Fitting a helical minibinder to a response regulator domain

A protein surface that mixes greasy side chains with charged ones asks two things of a binder: cover the hydrophobic groups, and leave the nearby charges with water or a suitable partner. The target here, a response regulatory domain-containing protein from Cyanobacteriota, has such a site, with phenylalanine, methionine and proline lying among lysine, arginine and glutamate. All the structures and binding outcomes that follow are computed predictions, and none comes from an experiment.

The target sequence: MALVLIIDDAAFSRRMIRKFLQVDGYEILEASNGREGLEMVHKHQPNCVLADILMPEMNGFEFLQALQDEQLKIPTIIISADIQDGSRNQSYQLGAVNFINKPPKESELRAAVQQVLNTKE

The starting minibinder, 69 residues long: MSEEEEEEEKELKEMVKDAELALKRAKNVEEFLERILEILKAAKNEDVAERFLKRVYEIYKEAMKERRQ

Predicted complex (target, then binder):
């Protein structure tokens, strides 16, 4: 069905997100850094990406920039512990379609993903 | 310390970090506890869950002490 990629270097964070999304029946892919995430975007072409900002190798801003540079139109939701408005604003400037504060609320996360997947026509 | 115990300790630290963020953002105790329950759903096993709850108790106690001062 819909393919969702989770990019986060924290195993617990990825498991929490996966558990919240399980009830909606998505196929879930996981990556532990932005570079691995970009490789999975190229290989699998997910319908939606959930990405952290603070990651080794390639952070979430660099990931968003790479998508723009390659003209890949994959909706990406940023999920971050950073509570400052600067990170939210920069995420949107780089093309993020939503921004969620960690720890994500189950209802907010599910709604954000559903909205992304439904606006695709 | 075994590899499994190291992974559990790392996970516990991540759960505690999430609980501290939840405490900062919660408008009241009910909201905080709801967030703790959501975090707990993702615990790897019962030992990690129990240790997490003990840490949540300490976090809450410290926060209440600070508010009284």
């Amino acid at each position: 069905m819909a393919l969702v990629l989770i990019i986060d270097d924290a195993a617990f964070s990825r498991r929490m997100i996966r558990k919240f999304l399980q009830v909606d029946g998505y196929e879930i892919l996981e990556a532990s850094n932005g570079r691995e995430g970009l490789e999975m975007v190229h290989k699998h072409q997910p319908n939606c990406v959930l990405a952290d900002i603070l990651m080794p190798e390639m952070n979430g801003f660099e990931f968003l920039q790479a998508l723009q540079d390659e003209q890949l139109k994959i909706p990406t939701i940023i999920i971050s512990a950073d509570i400052q408005d600067g990170s939210r604003n920069q995420s949107y400037q780089l093309g993020a379609v939503n921004f969620i504060n960690k720890p994500p609320k189950e209802s907010e996360l599910r709604a954000a993903v559903q909205q992304v997947l439904n606006t695709k026509e | 310390m075994s590899e499994e115990e190291e992974e559990e300790e790392k996970e516990l630290k991540e759960m505690v970090k999430d609980a501290e963020l939840a405490l900062k953002r919660a408008k009241n105790v009910e909201e905080f506890l709801e967030r703790i329950l959501e975090i707990l759903k993702a615990a790897k096993n019962e030992d990690v869950a129990e240790r997490f709850l003990k840490r949540v108790y300490e976090i809450y106690k410290e926060a209440m002490k600070e508010r009284r001062q």

The binder meets the target with its first two helices. Each mutant is made from the template, meaning the best design so far, and compared with it.

We begin with A to L at position 42, in the binder's second helix. The alanine rests against the target's F12 and M16, and its backbone hydrogen-bonds to the target's R15. Predicted affinity falls. The mutant has no reliable bound arrangement, so its contacts cannot be read, but leucine may need more room than this spot offers.

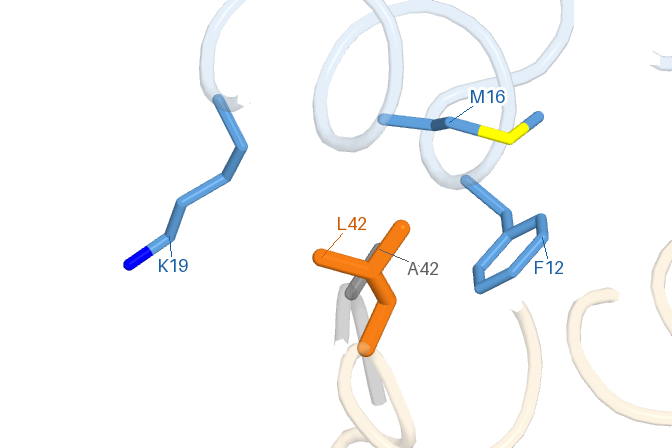
A to L at position 42, with the old side chain in gray, the new one in orange and target residues F12, M16 and K19 in blue. In every panel, a dashed line is a polar contact in that particular model; only those that persist from model to model count as bonds in the text.

Next is I to M at position 39, one helical turn away, where isoleucine touches the target's F12. Predicted affinity holds steady, and the template stays. Methionine reaches the target's M16 as well as F12, while the binder's R35 loses a hydrogen bond to the backbone of target P104. The gains and losses may cancel.

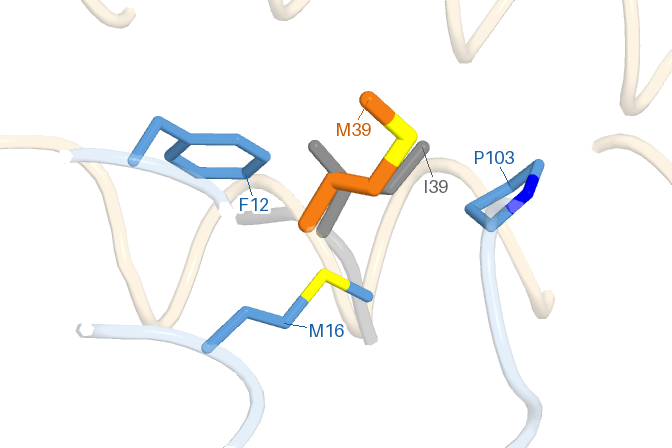
I to M at position 39, beside target residues F12, M16 and P103.

A to W at position 42 replaces the alanine lying against the target's F12 and M16. Predicted affinity drops, and the binder cannot be placed with confidence. As with leucine, crowding is the likely cause.

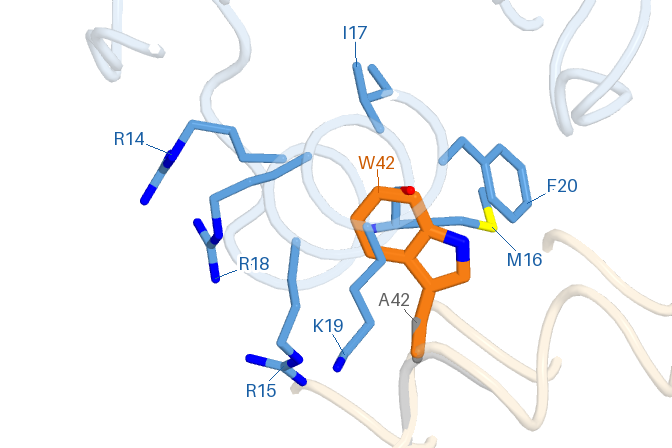
A to W at position 42, overlaid on the template's pose, with target residues including R15, M16 and K19.

The same alanine, with its backbone bond to the target's R15, changes again in A to P at position 42. This lowers predicted affinity and leaves the binding geometry uncertain. Proline is compact, but it lacks an amide hydrogen and restricts the backbone, so it probably distorts the helix where it meets the target.

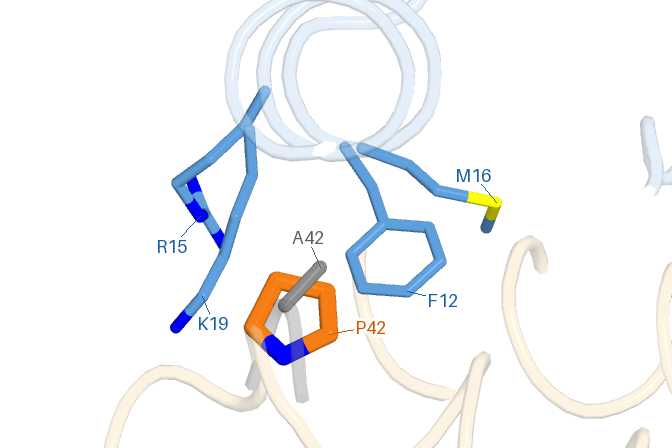
A to P at position 42, near target residues F12, R15, M16 and K19.

In the adjoining loop, A to S at position 43 alters a residue that only grazes the target's F12. The result is a fall in predicted affinity, with no dependable model of the complex. A hydroxyl might be costly to shield from water here, though so faint an original contact explains little.

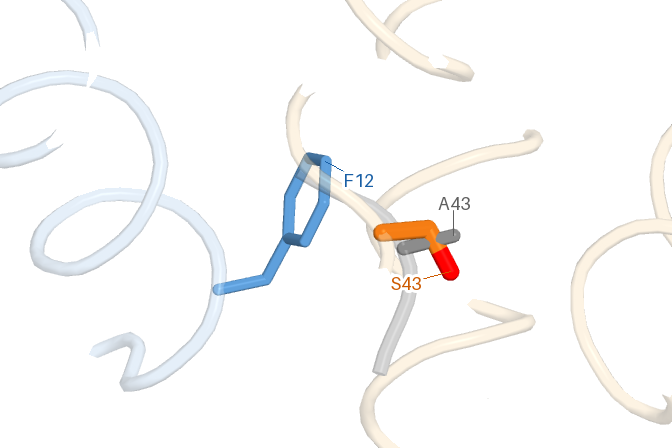
A to S at position 43, overlaid on the template's pose beside target F12.

On the first helix, D to L at position 18 replaces an aspartate that leans on the target's P103. Predicted affinity rises sharply, and this mutant becomes the template. Leucine keeps P103 and also reaches the target's F12 and K102. It probably succeeds by joining the aromatic ring and the proline in one hydrophobic patch, where a carboxylate would pay to shed its water. Neighboring contacts shift too: the binder's A22 now meets target P103 in place of its L21.

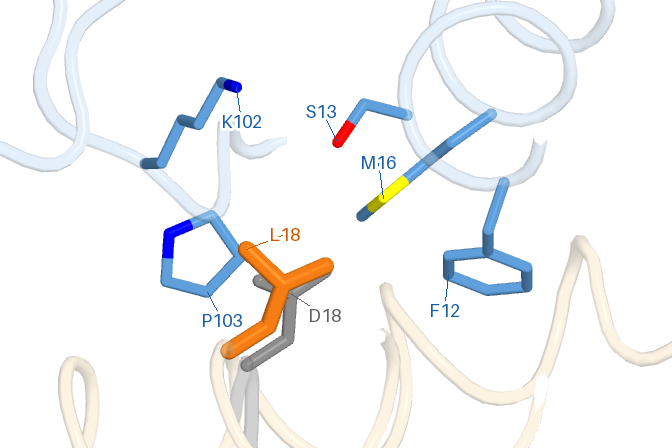
D to L at position 18, among target residues including F12, K102 and P103.

E to D at position 11 shortens a first-helix side chain that touches the target's F12 and forms a salt bridge with its R15. Predicted affinity rises, so D11 joins L18 in the template. Aspartate preserves both interactions, while the binder's E14 moves its hydrogen bond from the backbone of target F12 to target S13. A shorter acid may hold the salt bridge with less loss of flexibility, but the contacts do not settle the reason.

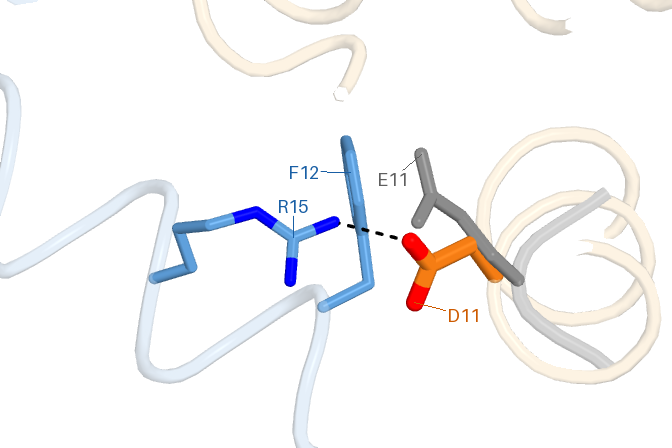
E to D at position 11, with target residues F12 and R15.

In the third helix, V to A at position 56 trims a residue with no lasting target contact. Predicted affinity is essentially unchanged, and the mutation is left behind. Alanine also stays out of the interface.

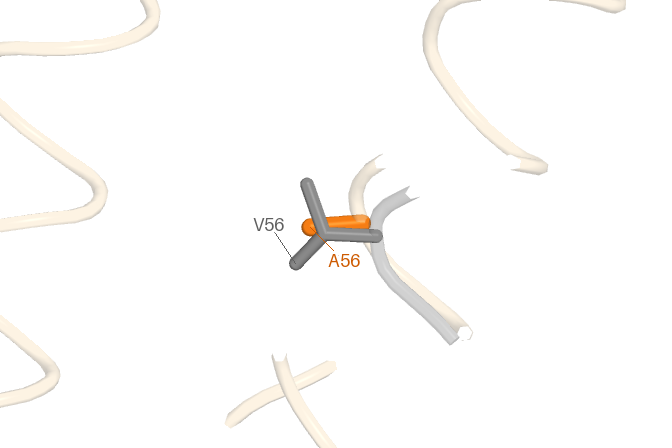
V to A at position 56, with no target residue close enough to draw.

E to I at position 38 removes a second-helix glutamate that lies against the target's K105 and hydrogen-bonds to the backbone of its E106, close to that residue's own negative charge. Here predicted affinity falls. Isoleucine touches the target's F20 and K105, but the hydrogen bond is gone, and the binder's R35 loses its salt bridge to target E108 and sits near the positive K105. The glutamate seems to support a polar network worth more than the repulsion it brings.

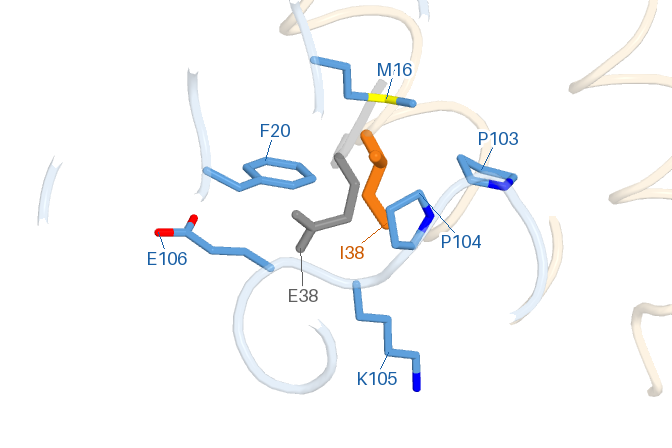
E to I at position 38, with target residues including F20, K105 and E106.

K to M at position 24 changes a first-helix lysine that has no consistent partner on the target. Predicted affinity stays level, so the template keeps its lysine. Methionine does reach the target's I83, but this peripheral contact apparently adds little.

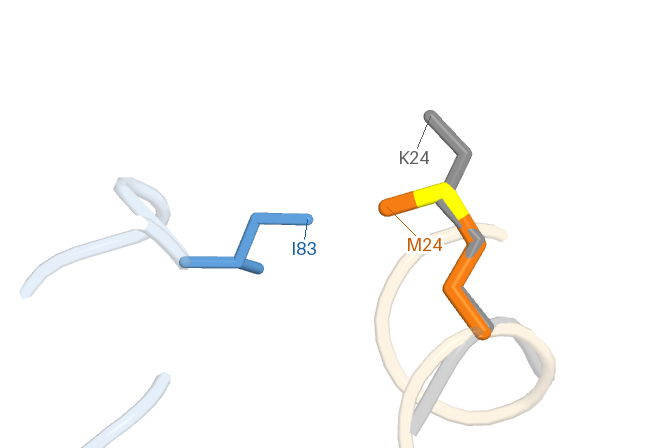
K to M at position 24, beside target I83.

K to R at position 65 exchanges positive side chains on the third helix, where the lysine makes no regular contact with the target. There is no real change in predicted affinity, and none to the template. Arginine finds no partner either.

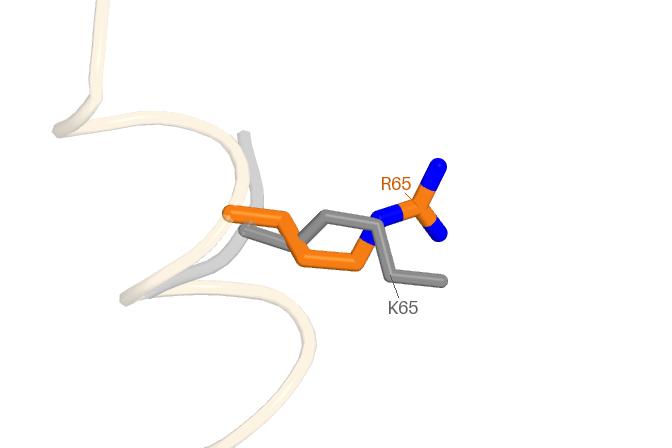
K to R at position 65, with no target residue within drawing range.

Back on the first helix, K to A at position 10 removes another lysine without a stable target contact. Predicted affinity is about the same, and the mutation is not kept. Alanine does not engage the target, and the lost charge appears dispensable.

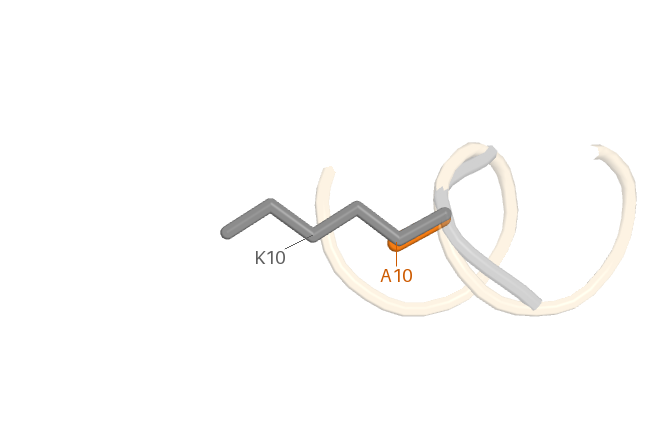
K to A at position 10, with no target residue near enough to show.

E to I at position 14 replaces a first-helix glutamate that touches the target's A10 and F12 and hydrogen-bonds to its S13. The swap leaves predicted affinity much as it was, and glutamate stays. Isoleucine gives up the hydrogen bond but keeps both packing partners, amid several shifts elsewhere. That suggests the bond is not essential.

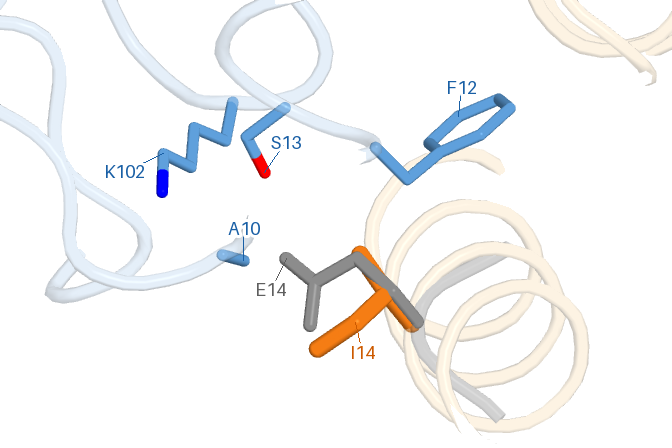
E to I at position 14, near target residues A10, F12, S13 and K102.

E to D at position 34 shortens a second-helix acid that just brushes the target's K105. Predicted affinity neither rises nor falls appreciably, so the template stands. Aspartate has no persistent contact, implying that the original touch contributes little.

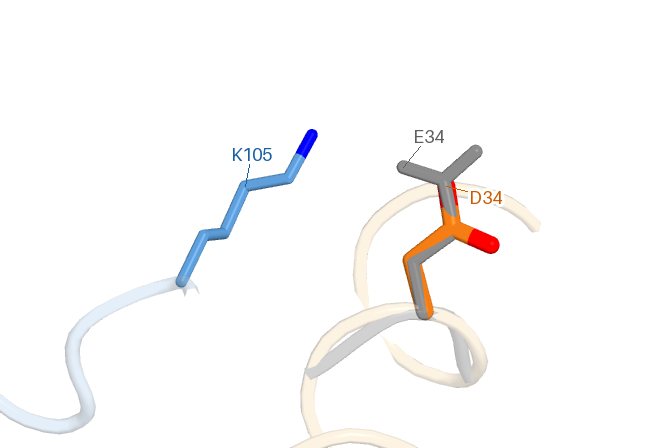
E to D at position 34, with target K105.

D to L at position 11 takes away the aspartate that contacts the target's F12 and pairs with its R15. Predicted affinity holds, and aspartate remains in the template. Leucine loses the salt bridge but lies against the target's A11 and F12, and the binder's E14 now hydrogen-bonds to the backbone of both. These additions plausibly make up for the lost charge pair.

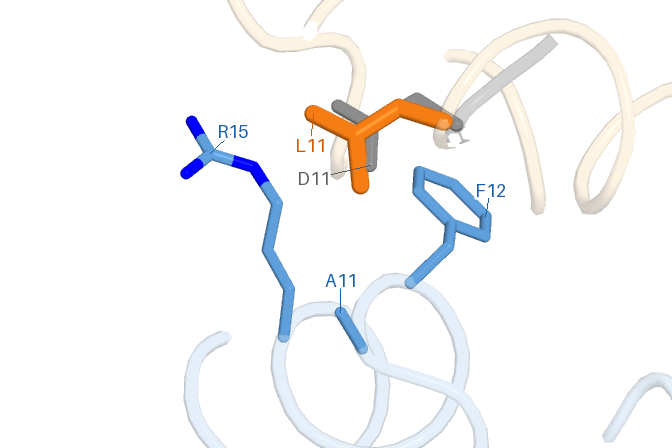
D to L at position 11, beside target residues A11, F12 and R15.

With E to F at position 14, an aromatic ring replaces the glutamate that meets the target's A10, F12 and S13. Predicted affinity declines. Phenylalanine touches the same residues without the hydrogen bond to S13. Since isoleucine loses that bond at no evident cost, the ring's bulk or shape is the likelier problem.

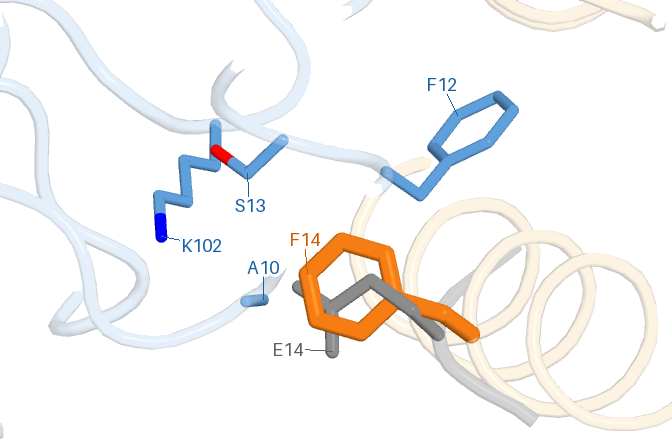
E to F at position 14, with target residues A10, F12, S13 and K102.

L to F at position 21 enlarges a first-helix residue resting on the target's A81. Predicted affinity shows no clear movement, and leucine is retained. The ring adds contacts with the target's I83 and K102, and the binder's E7 pairs with target R15. The contacts do not explain why these gains bring no benefit.

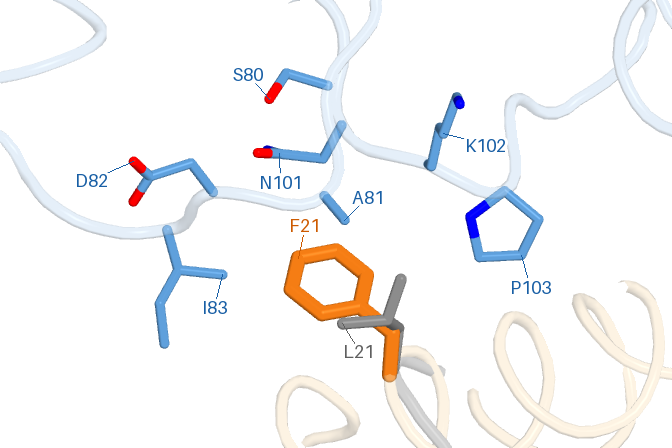
L to F at position 21, among target residues including A81, I83 and K102.

L to I at position 21 moves the branch point of that same side chain against the target's A81. Again predicted affinity is flat, and the template is unaltered. Isoleucine keeps the contact, suggesting that this spot tolerates several hydrophobic shapes.

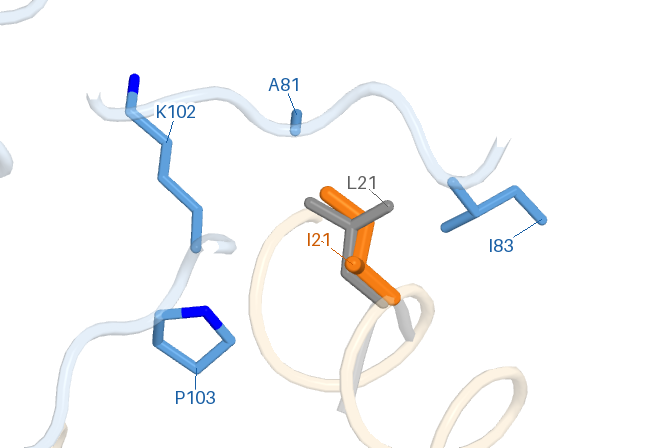
L to I at position 21, near target residues A81, I83, K102 and P103.

D to V at position 11 substitutes a small branched side chain for the aspartate engaging the target's F12 and R15. Predicted affinity falls. Valine still touches F12 but has neither the acids' salt bridge nor leucine's contact with target A11, so it probably gives up an interaction without enough in return.

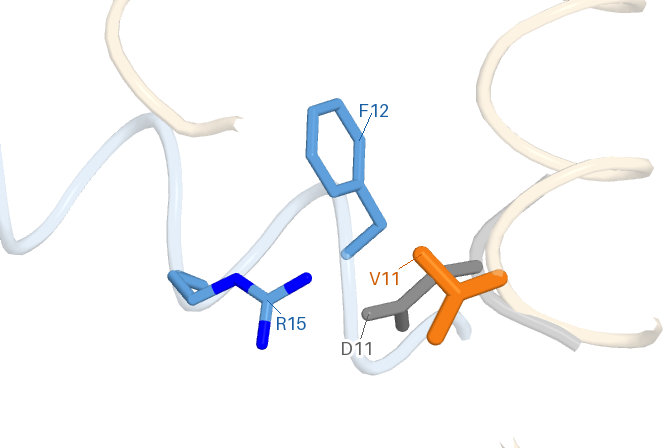
D to V at position 11, with target residues F12 and R15.

The best design carries two mutations, D to L at position 18 and E to D at position 11, and its predicted affinity is far above that of the start. Its interface is modelled with confidence.

Its sequence: MSEEEEEEEKDLKEMVKLAELALKRAKNVEEFLERILEILKAAKNEDVAERFLKRVYEIYKEAMKERRQ

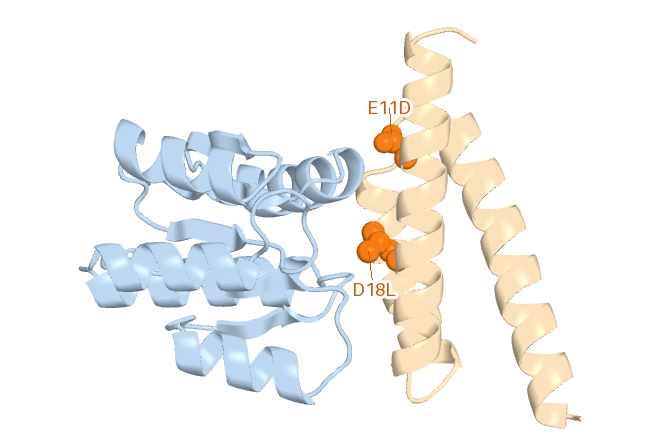
The final complex, with the target in pale blue, the binder in pale orange and the mutated binder side chains D11 and L18 as orange spheres.

The predictions favor a binder that covers the target's F12 and P103 with hydrophobic side chains. Leucine at binder position 18 spans the two and gives the largest gain, with the binder's M15, A22 and I39 packing alongside. Where the second helix ends against the target, they favor alanine: leucine, tryptophan or proline at position 42, or serine at 43, lowers predicted affinity.

Around that center, the favored design keeps polar partners for the target's charges and backbone. Aspartate at binder position 11 pairs with target R15, and leucine does about as well there, while valine does worse. The binder's R35 and E38 engage the target from P103 to E108, and isoleucine at 38 is best avoided. Binder position 14 accepts glutamate or isoleucine but disfavors phenylalanine, and position 21 takes leucine, isoleucine or phenylalanine alike. Extra hydrophobic contact out toward the target's I83 brings no predicted gain.